# Designing a minibinder against UPF0102 protein GSM42_05530

The target is UPF0102 protein GSM42_05530, from Thermoactinomycetaceae.

Target sequence: MIDPRKETGRRGEDMAAGYLVSKGWELVARNWATNLGELDIVANDGLHVVFVEVRTTTSNQFGLGFQSVDYRKQQQVRRLATQFLQQQQMGDLPLRFDVISVLLSKERAFVDLQHLEGVF

Starting binder sequence: SEEEREEREREAIIRILFEIIEEAEEKHPSPEIRELKEQFEKSIKRFLSLDVRILEPMVEFLEWLARKLEQ

Modelled complex:
């Protein structure tokens, strides 16, 4: 039995991953978790280790629009990124934090995507 | 074997990706589609090792991009 909300989130994350690979990025990790939380996607764009937060919605009032990540979530992601870099021994690499917003239809068909680079 | 079948499936999807890019470039040339095509050409070896669940969304993304460029 699959929870519709979990399937929608998985679908959005898969779209984001496919999009990043289409740009030539390397997927370093997905759904990397500790007791502090989870990193959605960790990627390498050739210059940075990029920590990507994926937001999936089926609300289509005005399309995706700008979607900020609240300050508490930003701090959580930064702490998780520190843990990741230490465990992977990647502490000397430049890093960046991105957001990818994915709009799906209620039937979970891909509708739209917005990639905001370096937003925190 | 199942591994051989999966490899053939990945190759088929990758061929579809390039067909979409080539058609989009022919119909509506743009710096954006040209840059994407170059990135795909450099990435073929990596695509051959990807999970089909990543490759399939790439098809959807390219179809979406092609439609977007026609506007």
């Amino acid at each position: 039995m699959i929870d519709p909300r979990k399937e929608t989130g998985r679908r959005g994350e898969d779209m984001a991953a496919g999009y990043l690979v289409s740009k030539g990025w390397e997927l370093v990790a997905r759904n990397w978790a500790t007791n502090l939380g989870e990193l959605d996607i960790v990627a390498n764009d050739g210059l940075h280790v990029v920590f990507v937060e994926v937001r999936t919605t089926t609300s289509n009032q005005f399309g995706l629009g700008f979607q900020s990540v609240d300050y508490r979530k930003q701090q959580q992601v930064r702490r998780l990124a520190t843990q990741f870099l230490q465990q992977q021994q990647m502490g000397d690499l430049p890093l960046r934090f991105d957001v990818i917003s994915v709009l799906l239809s209620k039937e979970r068909a891909f509708v739209d995507l917005q990639h905001l680079e370096g937003v925190f | 074997s199942e591994e051989e079948r999966e490899e053939r499936e990945r190759e088929a999807i990758i061929r579809i990706l390039f067909e979409i890019i080539e058609e989009a470039e022919e119909k509506h040339p743009s710096p954006e589609i040209r840059e994407l095509k170059e990135q795909f050409e450099k990435s073929i070896k990596r695509f051959l090792s990807l999970d089909v669940r990543i490759l399939e969304p790439m098809v959807e993304f390219l179809e979406w991009l092609a439609r977007k460029l026609e506007q």

All structures and binding outcomes here are computed predictions, and none has been measured.

## Step 1. Positions 40 and 57

In the binder, phenylalanine 40 changes to valine and proline 57 to glycine. Phe40, in helix 2, rests on the target's Ser22, and Pro57, in helix 3, on its Asp14 and Met15.

The pair is computed to be favorable and becomes the running best. Val40 keeps its partner, while Gly57 only grazes the target. Binder Leu36 now reaches target Ser22, and binder Ser43 hydrogen-bonds to the backbone of target Val21, which binder Phe47 leaves. Less bulk may let helix 2 settle, and losing proline may relieve helix 3, but the effects cannot be separated.

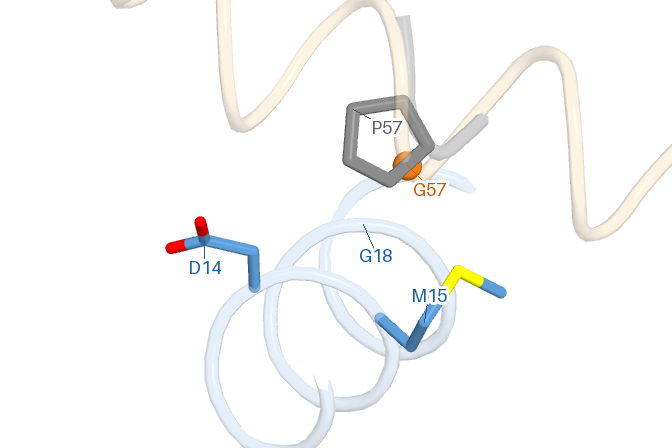
Proline 57 to glycine, with the old side chain in gray, the new residue in orange and the target's Asp14, Met15 and Gly18 in blue. The close-ups each come from a single predicted structure, whose polar contacts are dashed; the discussion ignores those that don't recur across predictions.

## Step 2. Positions 39 and 40

Glutamine 39 and valine 40, which touch the target's Lys23 and Ser22 respectively, each change to tyrosine.

The result is computed to be neutral, so the running best stays. Tyr39 hydrogen-bonds to the backbone of target Val21, and Tyr40 to target Ser22, but binder Leu36 and Ser43 lose their contacts. The rings seem to trade one set of interactions for another.

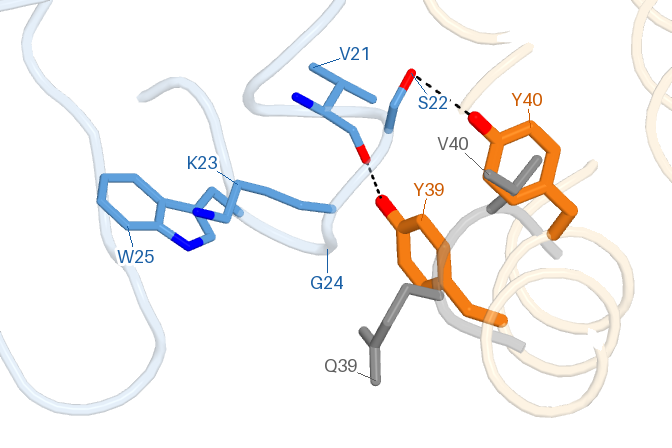
Glutamine 39 and valine 40 to tyrosine, beside target residues Val21 through Trp25.

## Step 3. Positions 47 and 60

The replacements are phenylalanine 47 to isoleucine and glutamate 60 to proline. Phe47, in a loop, lies against target Glu26. Glu60, in helix 3, forms a salt bridge with target Arg11 and touches Met15.

This is computed to be strongly unfavorable, and the binder cannot be placed reliably. Proline removes the charge and probably disrupts the helix, though the loop replacement may contribute.

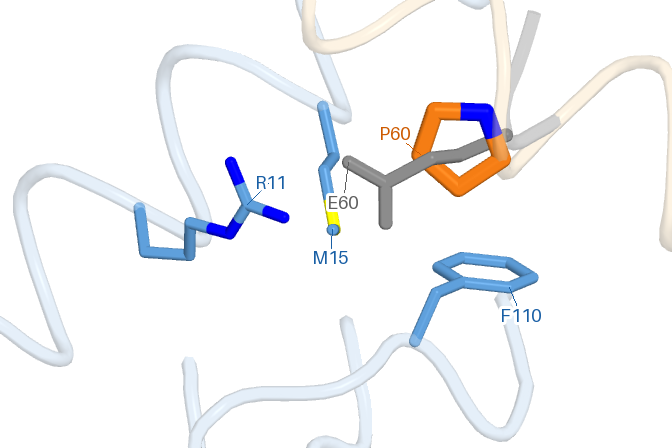
Glutamate 60 to proline, with the target's Arg11, Met15 and Phe110.

## Step 4. Position 57

Glycine 57, which only skims the target's Asp14, Met15 and Gly18, changes to alanine.

Computed to be favorable, the replacement joins the running best. Ala57 sits against target Met15. Its methyl group probably fills a small gap, and alanine also supports a helix better than flexible glycine does.

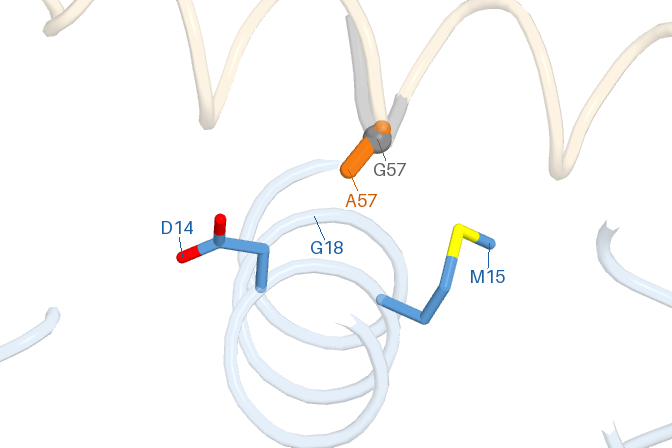
Glycine 57 to alanine, facing the target's Asp14, Met15 and Gly18.

## Step 5. Positions 48 and 50

In the binder's loop, leucine 48 changes to lysine and leucine 50 to isoleucine. Leu48 has no lasting contact with the target, while Leu50 leans on target Val21.

The pair is computed to be favorable, and both are carried forward. The contacts do not explain why, since Lys48 finds no regular partner and Ile50 only brushes target Val21. Lysine may suit a position facing water, but neither replacement is tested alone.

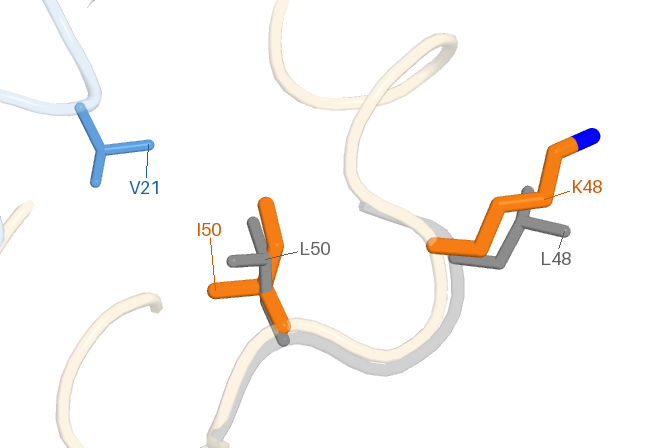
Leucine 48 to lysine and leucine 50 to isoleucine, with target Val21.

## Step 6. Positions 57 and 64

Alanine 57 changes to glycine and tryptophan 64 to phenylalanine. Ala57 touches target Met15. Trp64, further along helix 3, lies on the target's Phe110 and Asp112 and hydrogen-bonds to the backbone of its Val111.

Together they are computed to be strongly unfavorable. Gly57 makes only faint contact. Phe64 still meets all three of tryptophan's partners but has no ring NH to donate a hydrogen bond. Both losses plausibly matter.

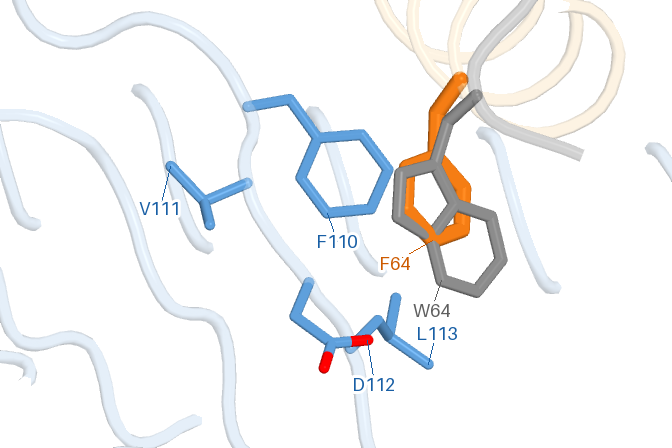
Tryptophan 64 to phenylalanine, beside target residues Phe110 through Leu113.

## Step 7. Positions 57 and 60

This step takes alanine 57 to tyrosine and glutamate 60 to glutamine. Both old residues touch target Met15, and Glu60 pairs with target Arg11.

The outcome is computed to be strongly unfavorable. Tyr57 meets the target's Asp14 and Met15, while Gln60 keeps its packing but loses the salt bridge. Helix 2 contacts also shift, including loss of the binder's Ser43 hydrogen bond. Crowding by the ring, the missing charge or both could be responsible.

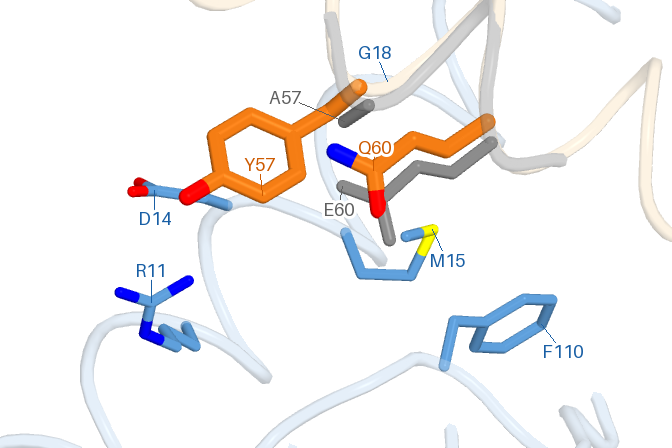
Alanine 57 to tyrosine and glutamate 60 to glutamine, near the target's Arg11, Asp14 and Met15.

## Step 8. Position 58

Methionine 58, in helix 3, changes to leucine. It covers the target's Gly18, Val21 and Ser22.

Leucine is computed to be unfavorable. It touches the same residues, and contacts even appear elsewhere, including a salt bridge from binder Asp51 to target Arg30. These do not account for the result. Perhaps flexible, unbranched methionine fits the shallow surface over the target's glycine more closely.

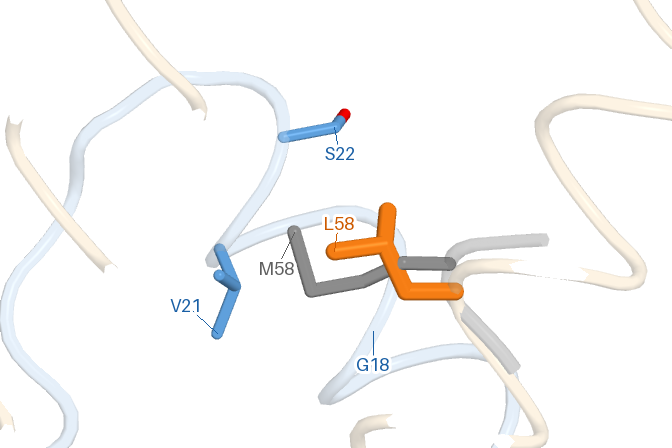
Methionine 58 to leucine, over the target's Gly18, Val21 and Ser22.

## Step 9. Positions 39 and 57

Glutamine 39 changes to aspartate and alanine 57 to glycine. In the running best, Gln39 touches the target's Lys23 and Gly24, and Ala57 its Met15.

The combination is computed to be unfavorable. Asp39 keeps both partners, Gly57 hardly reaches the target, and binder Arg46 exchanges its salt bridge with target Glu26 for a backbone hydrogen bond. Given step 4, the missing methyl group is the likelier cause.

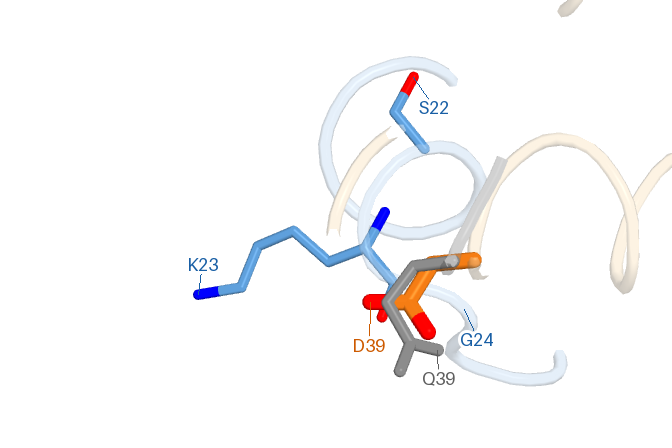
Glutamine 39 to aspartate, with the target's Ser22, Lys23 and Gly24.

## Step 10. Positions 54 and 57

Here isoleucine 54 goes to proline and alanine 57 to glycine. Ile54, early in helix 3, rests on the target's Ala17 and Val21, and Ala57 on its Met15.

Computed to be strongly unfavorable, the variant has no dependable bound arrangement. Two poor helix formers a turn apart may unsettle this segment while also removing nonpolar contact.

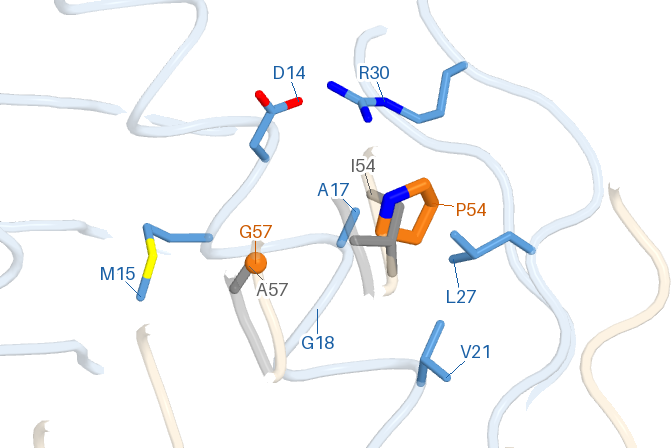
Isoleucine 54 to proline and alanine 57 to glycine, near the target's Met15, Ala17 and Val21.

## Step 11. Positions 39 and 53

Glutamine 39 changes to aspartate and arginine 53 to proline. Gln39 touches the target's Lys23 and Gly24, while Arg53 forms a salt bridge with target Asp14.

The pair is computed to be neutral and is not kept. Asp39 retains only target Lys23, and Pro53 just grazes target Asp14. The salt bridge appears dispensable, and proline may be tolerated because the first turn of a helix does not need its backbone NH groups for helical hydrogen bonds.

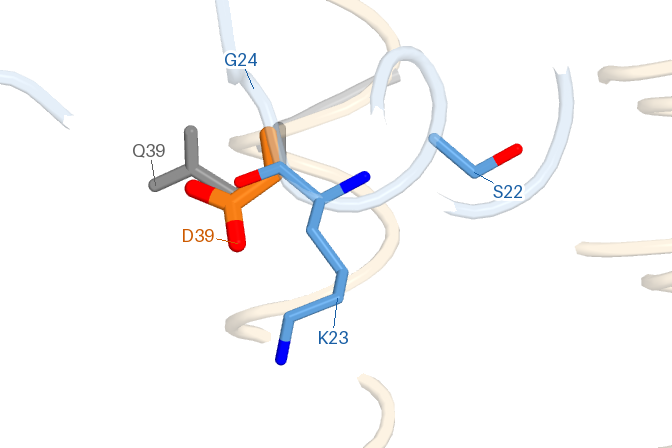
Glutamine 39 to aspartate, beside the target's Ser22, Lys23 and Gly24.

## Step 12. Position 64

Tryptophan 64 changes to phenylalanine alone. The old ring lies on the target's Phe110 and Asp112 and donates a hydrogen bond to its Val111 backbone.

This replacement is computed to be unfavorable. Phe64 keeps both packing partners, and binder Phe61 gains target Phe110, but the hydrogen bond is gone. That bond and the larger ring probably explain tryptophan's advantage. The cost is smaller than in step 6, suggesting that glycine added to the loss there.

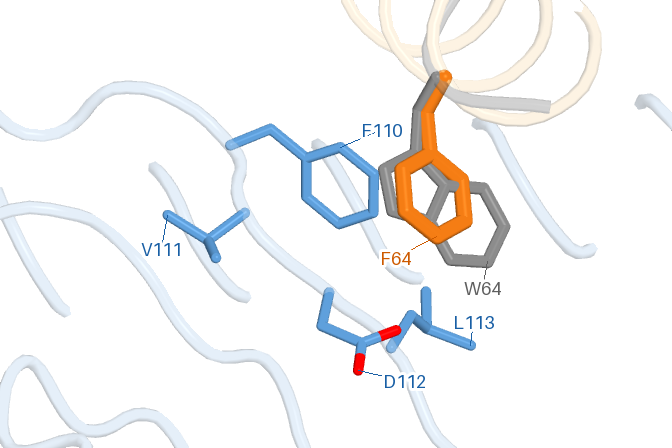
Tryptophan 64 to phenylalanine, with the target's Phe110, Val111 and Asp112.

## Step 13. Positions 39 and 54

The replacements are glutamine 39 to aspartate and isoleucine 54 to proline. Gln39 meets the target's Lys23 and Gly24, and Ile54 its Ala17 and Val21.

The result is computed to be strongly unfavorable. Asp39 keeps target Lys23, while Pro54 touches the target's Ala17 and Leu27 but not Val21. Binder Arg46 loses its salt bridge, and new contacts from binder Ala57 and Glu60 apparently fail to compensate. Since aspartate is tolerated in step 11, suspicion falls on proline.

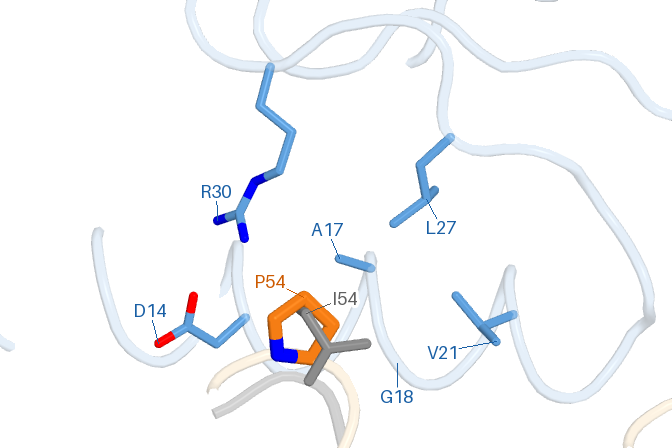
Isoleucine 54 to proline, near the target's Ala17, Val21 and Leu27.

## Step 14. Position 54

Isoleucine 54, seated on the target's Ala17 and Val21, changes to proline with no other replacement.

Proline alone is computed to be strongly unfavorable. It merely brushes the target's Gly18 and Arg30. Although some contacts form elsewhere, binder Arg46 and Phe47 lose target Glu26, and binder Phe61 loses target Ser22. This replacement could thus account for steps 10 and 13, probably through lost hydrophobic packing, a distorted backbone or both.

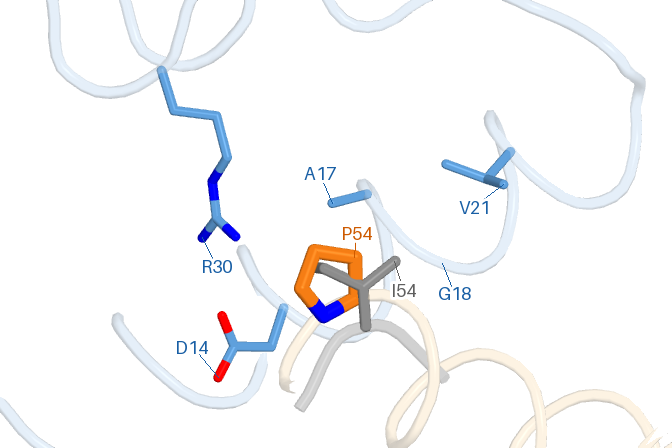
Isoleucine 54 to proline, with the target's Ala17, Gly18, Val21 and Arg30.

## Step 15. Positions 53 and 54

Arginine 53 and isoleucine 54 each change to proline. Arg53 pairs with target Asp14, and Ile54 touches the target's Ala17 and Val21.

The double replacement is computed to be strongly unfavorable, and its position on the target is uncertain. Pro54 is probably cause enough, though consecutive prolines may further strain the start of the helix.

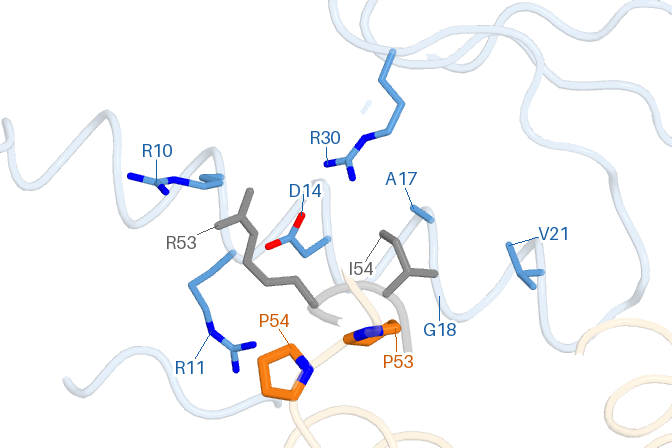
Arginine 53 and isoleucine 54 to proline, overlaid on the earlier design's pose near the target's Asp14, Ala17 and Val21.

## Step 16. Positions 47 and 60

Phenylalanine 47 changes to leucine and glutamate 60 to tyrosine. Phe47 lies against the target's Trp25 and Glu26, while Glu60 pairs with its Arg11 and touches its Met15.

These replacements are computed to be unfavorable. Leu47 only skims target Val21, and Tyr60 rests on the target's Met15 and Phe110. The salt bridges from binder positions 46 and 60 both disappear. The added ring seems unable to repay the combined losses.

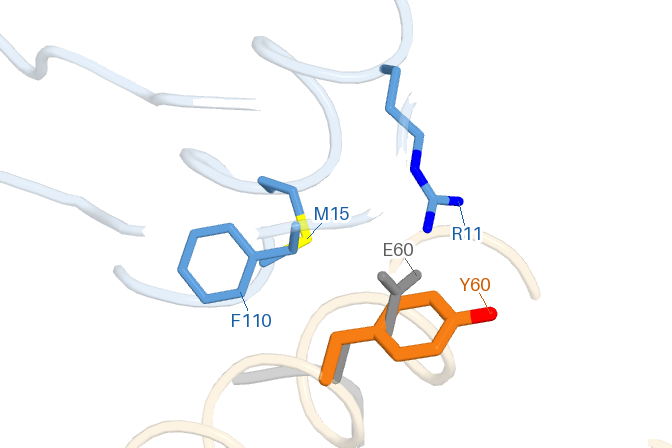
Glutamate 60 to tyrosine, with the target's Arg11, Met15 and Phe110.

## Step 17. Position 39

Glutamine 39, which touches the target's Lys23 and Gly24, changes to aspartate on its own.

The effect is computed to be neutral, and the running best keeps glutamine. Asp39 touches target Lys23 without forming a salt bridge, so a nearby opposite charge need not help. This supports attributing the losses in steps 9 and 13 to the accompanying replacements.

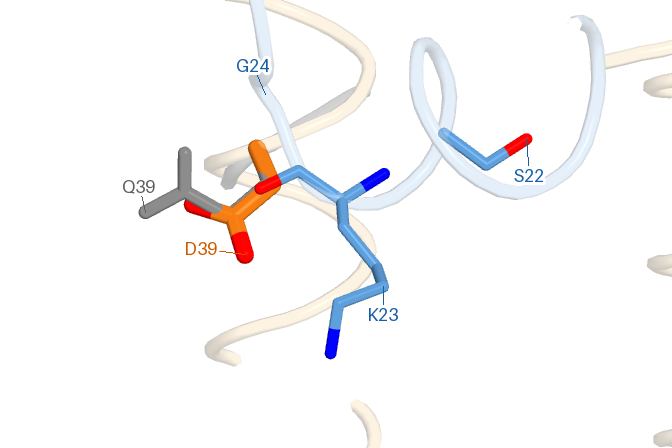
Glutamine 39 to aspartate, near the target's Ser22, Lys23 and Gly24.

## Step 18. Positions 57 and 60

Alanine 57 goes to serine and glutamate 60 to arginine. Both touch target Met15, and Glu60 also bridges to target Arg11.

The pair is computed to be strongly unfavorable. Both keep target Met15, Ser57 hydrogen-bonds to the backbone of target Asp14, and Arg60 reaches target Phe110. Replacing a salt bridge with like charges is a likely cost, though a polar serine in a snug site may also contribute.

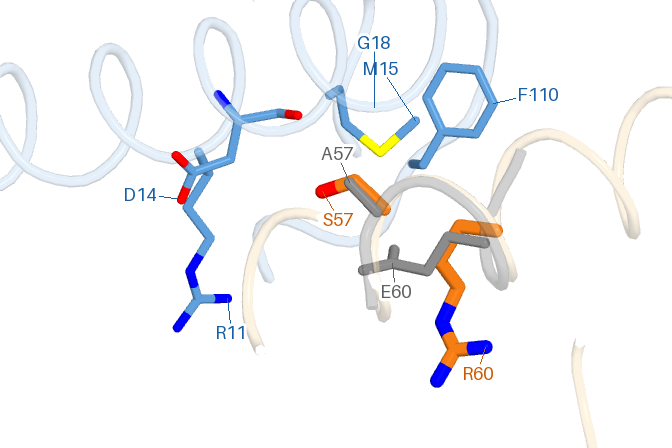
Alanine 57 to serine and glutamate 60 to arginine, with the target's Arg11, Asp14, Met15 and Phe110.

## Step 19. Position 61

Phenylalanine 61, in helix 3, changes to lysine. Its ring lies against the target's Tyr19 and Ser22.

Lysine is computed to be strongly unfavorable. It leaves both partners for target Phe110. Among other shifts, binder Glu60 loses target Met15 and binder Trp64 loses target Asp112. A flexible, charged chain probably cannot replace the flat nonpolar face that seats this part of the helix.

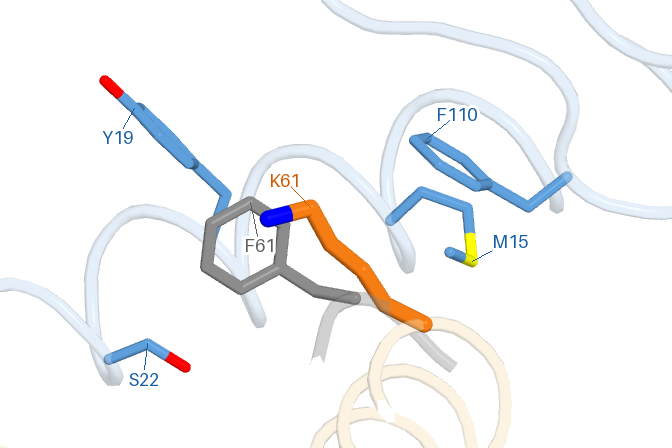
Phenylalanine 61 to lysine, with the target's Met15, Tyr19, Ser22 and Phe110.

## The overall best design

The design from step 5 is the overall best: SEEEREEREREAIIRILFEIIEEAEEKHPSPEIRELKEQVEKSIKRFKSIDVRILEAMVEFLEWLARKLEQ

It differs from the start by phenylalanine 40 to valine, leucine 48 to lysine, leucine 50 to isoleucine and proline 57 to alanine. Together these are computed to be strongly favorable, and the interface is predicted with confidence.

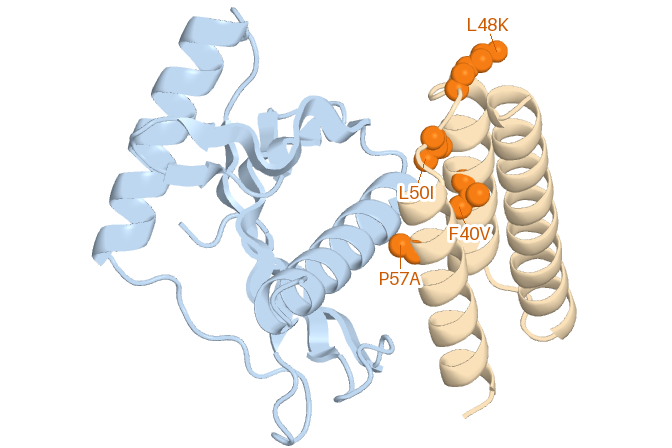
The final complex, with the target in pale blue, the binder in pale orange and side chains that differ from the start as orange spheres.

## What this target wants from a binder

The predictions favor an intact helix 3 laid along the target's helix from Arg11 to Ser22. Single replacements support a hydrophobic isoleucine at binder position 54, a small alanine at 57, a flexible methionine at 58 and an aromatic phenylalanine at 61. At 64 they favor tryptophan, which both packs and hydrogen-bonds to the target's Val111 backbone. Glutamate at 60, opposite target Arg11, also appears preferred, although it is only ever replaced alongside another residue.

On helix 2 and the loop, the favored design has a compact Val40, a Ser43 bonded to the backbone of target Val21, and Arg46 and Phe47 against target Glu26, along with Lys48 and Ile50. None of these is tested in isolation. Binder positions 39 and 53 appear more tolerant.

The predictions argue against proline at 54, glycine in place of alanine at 57, leucine at 58, lysine at 61 and phenylalanine at 64. With less certainty, they also discourage a bulky or polar residue at 57 and loss of the negative charge at 60, even when new contacts appear in exchange.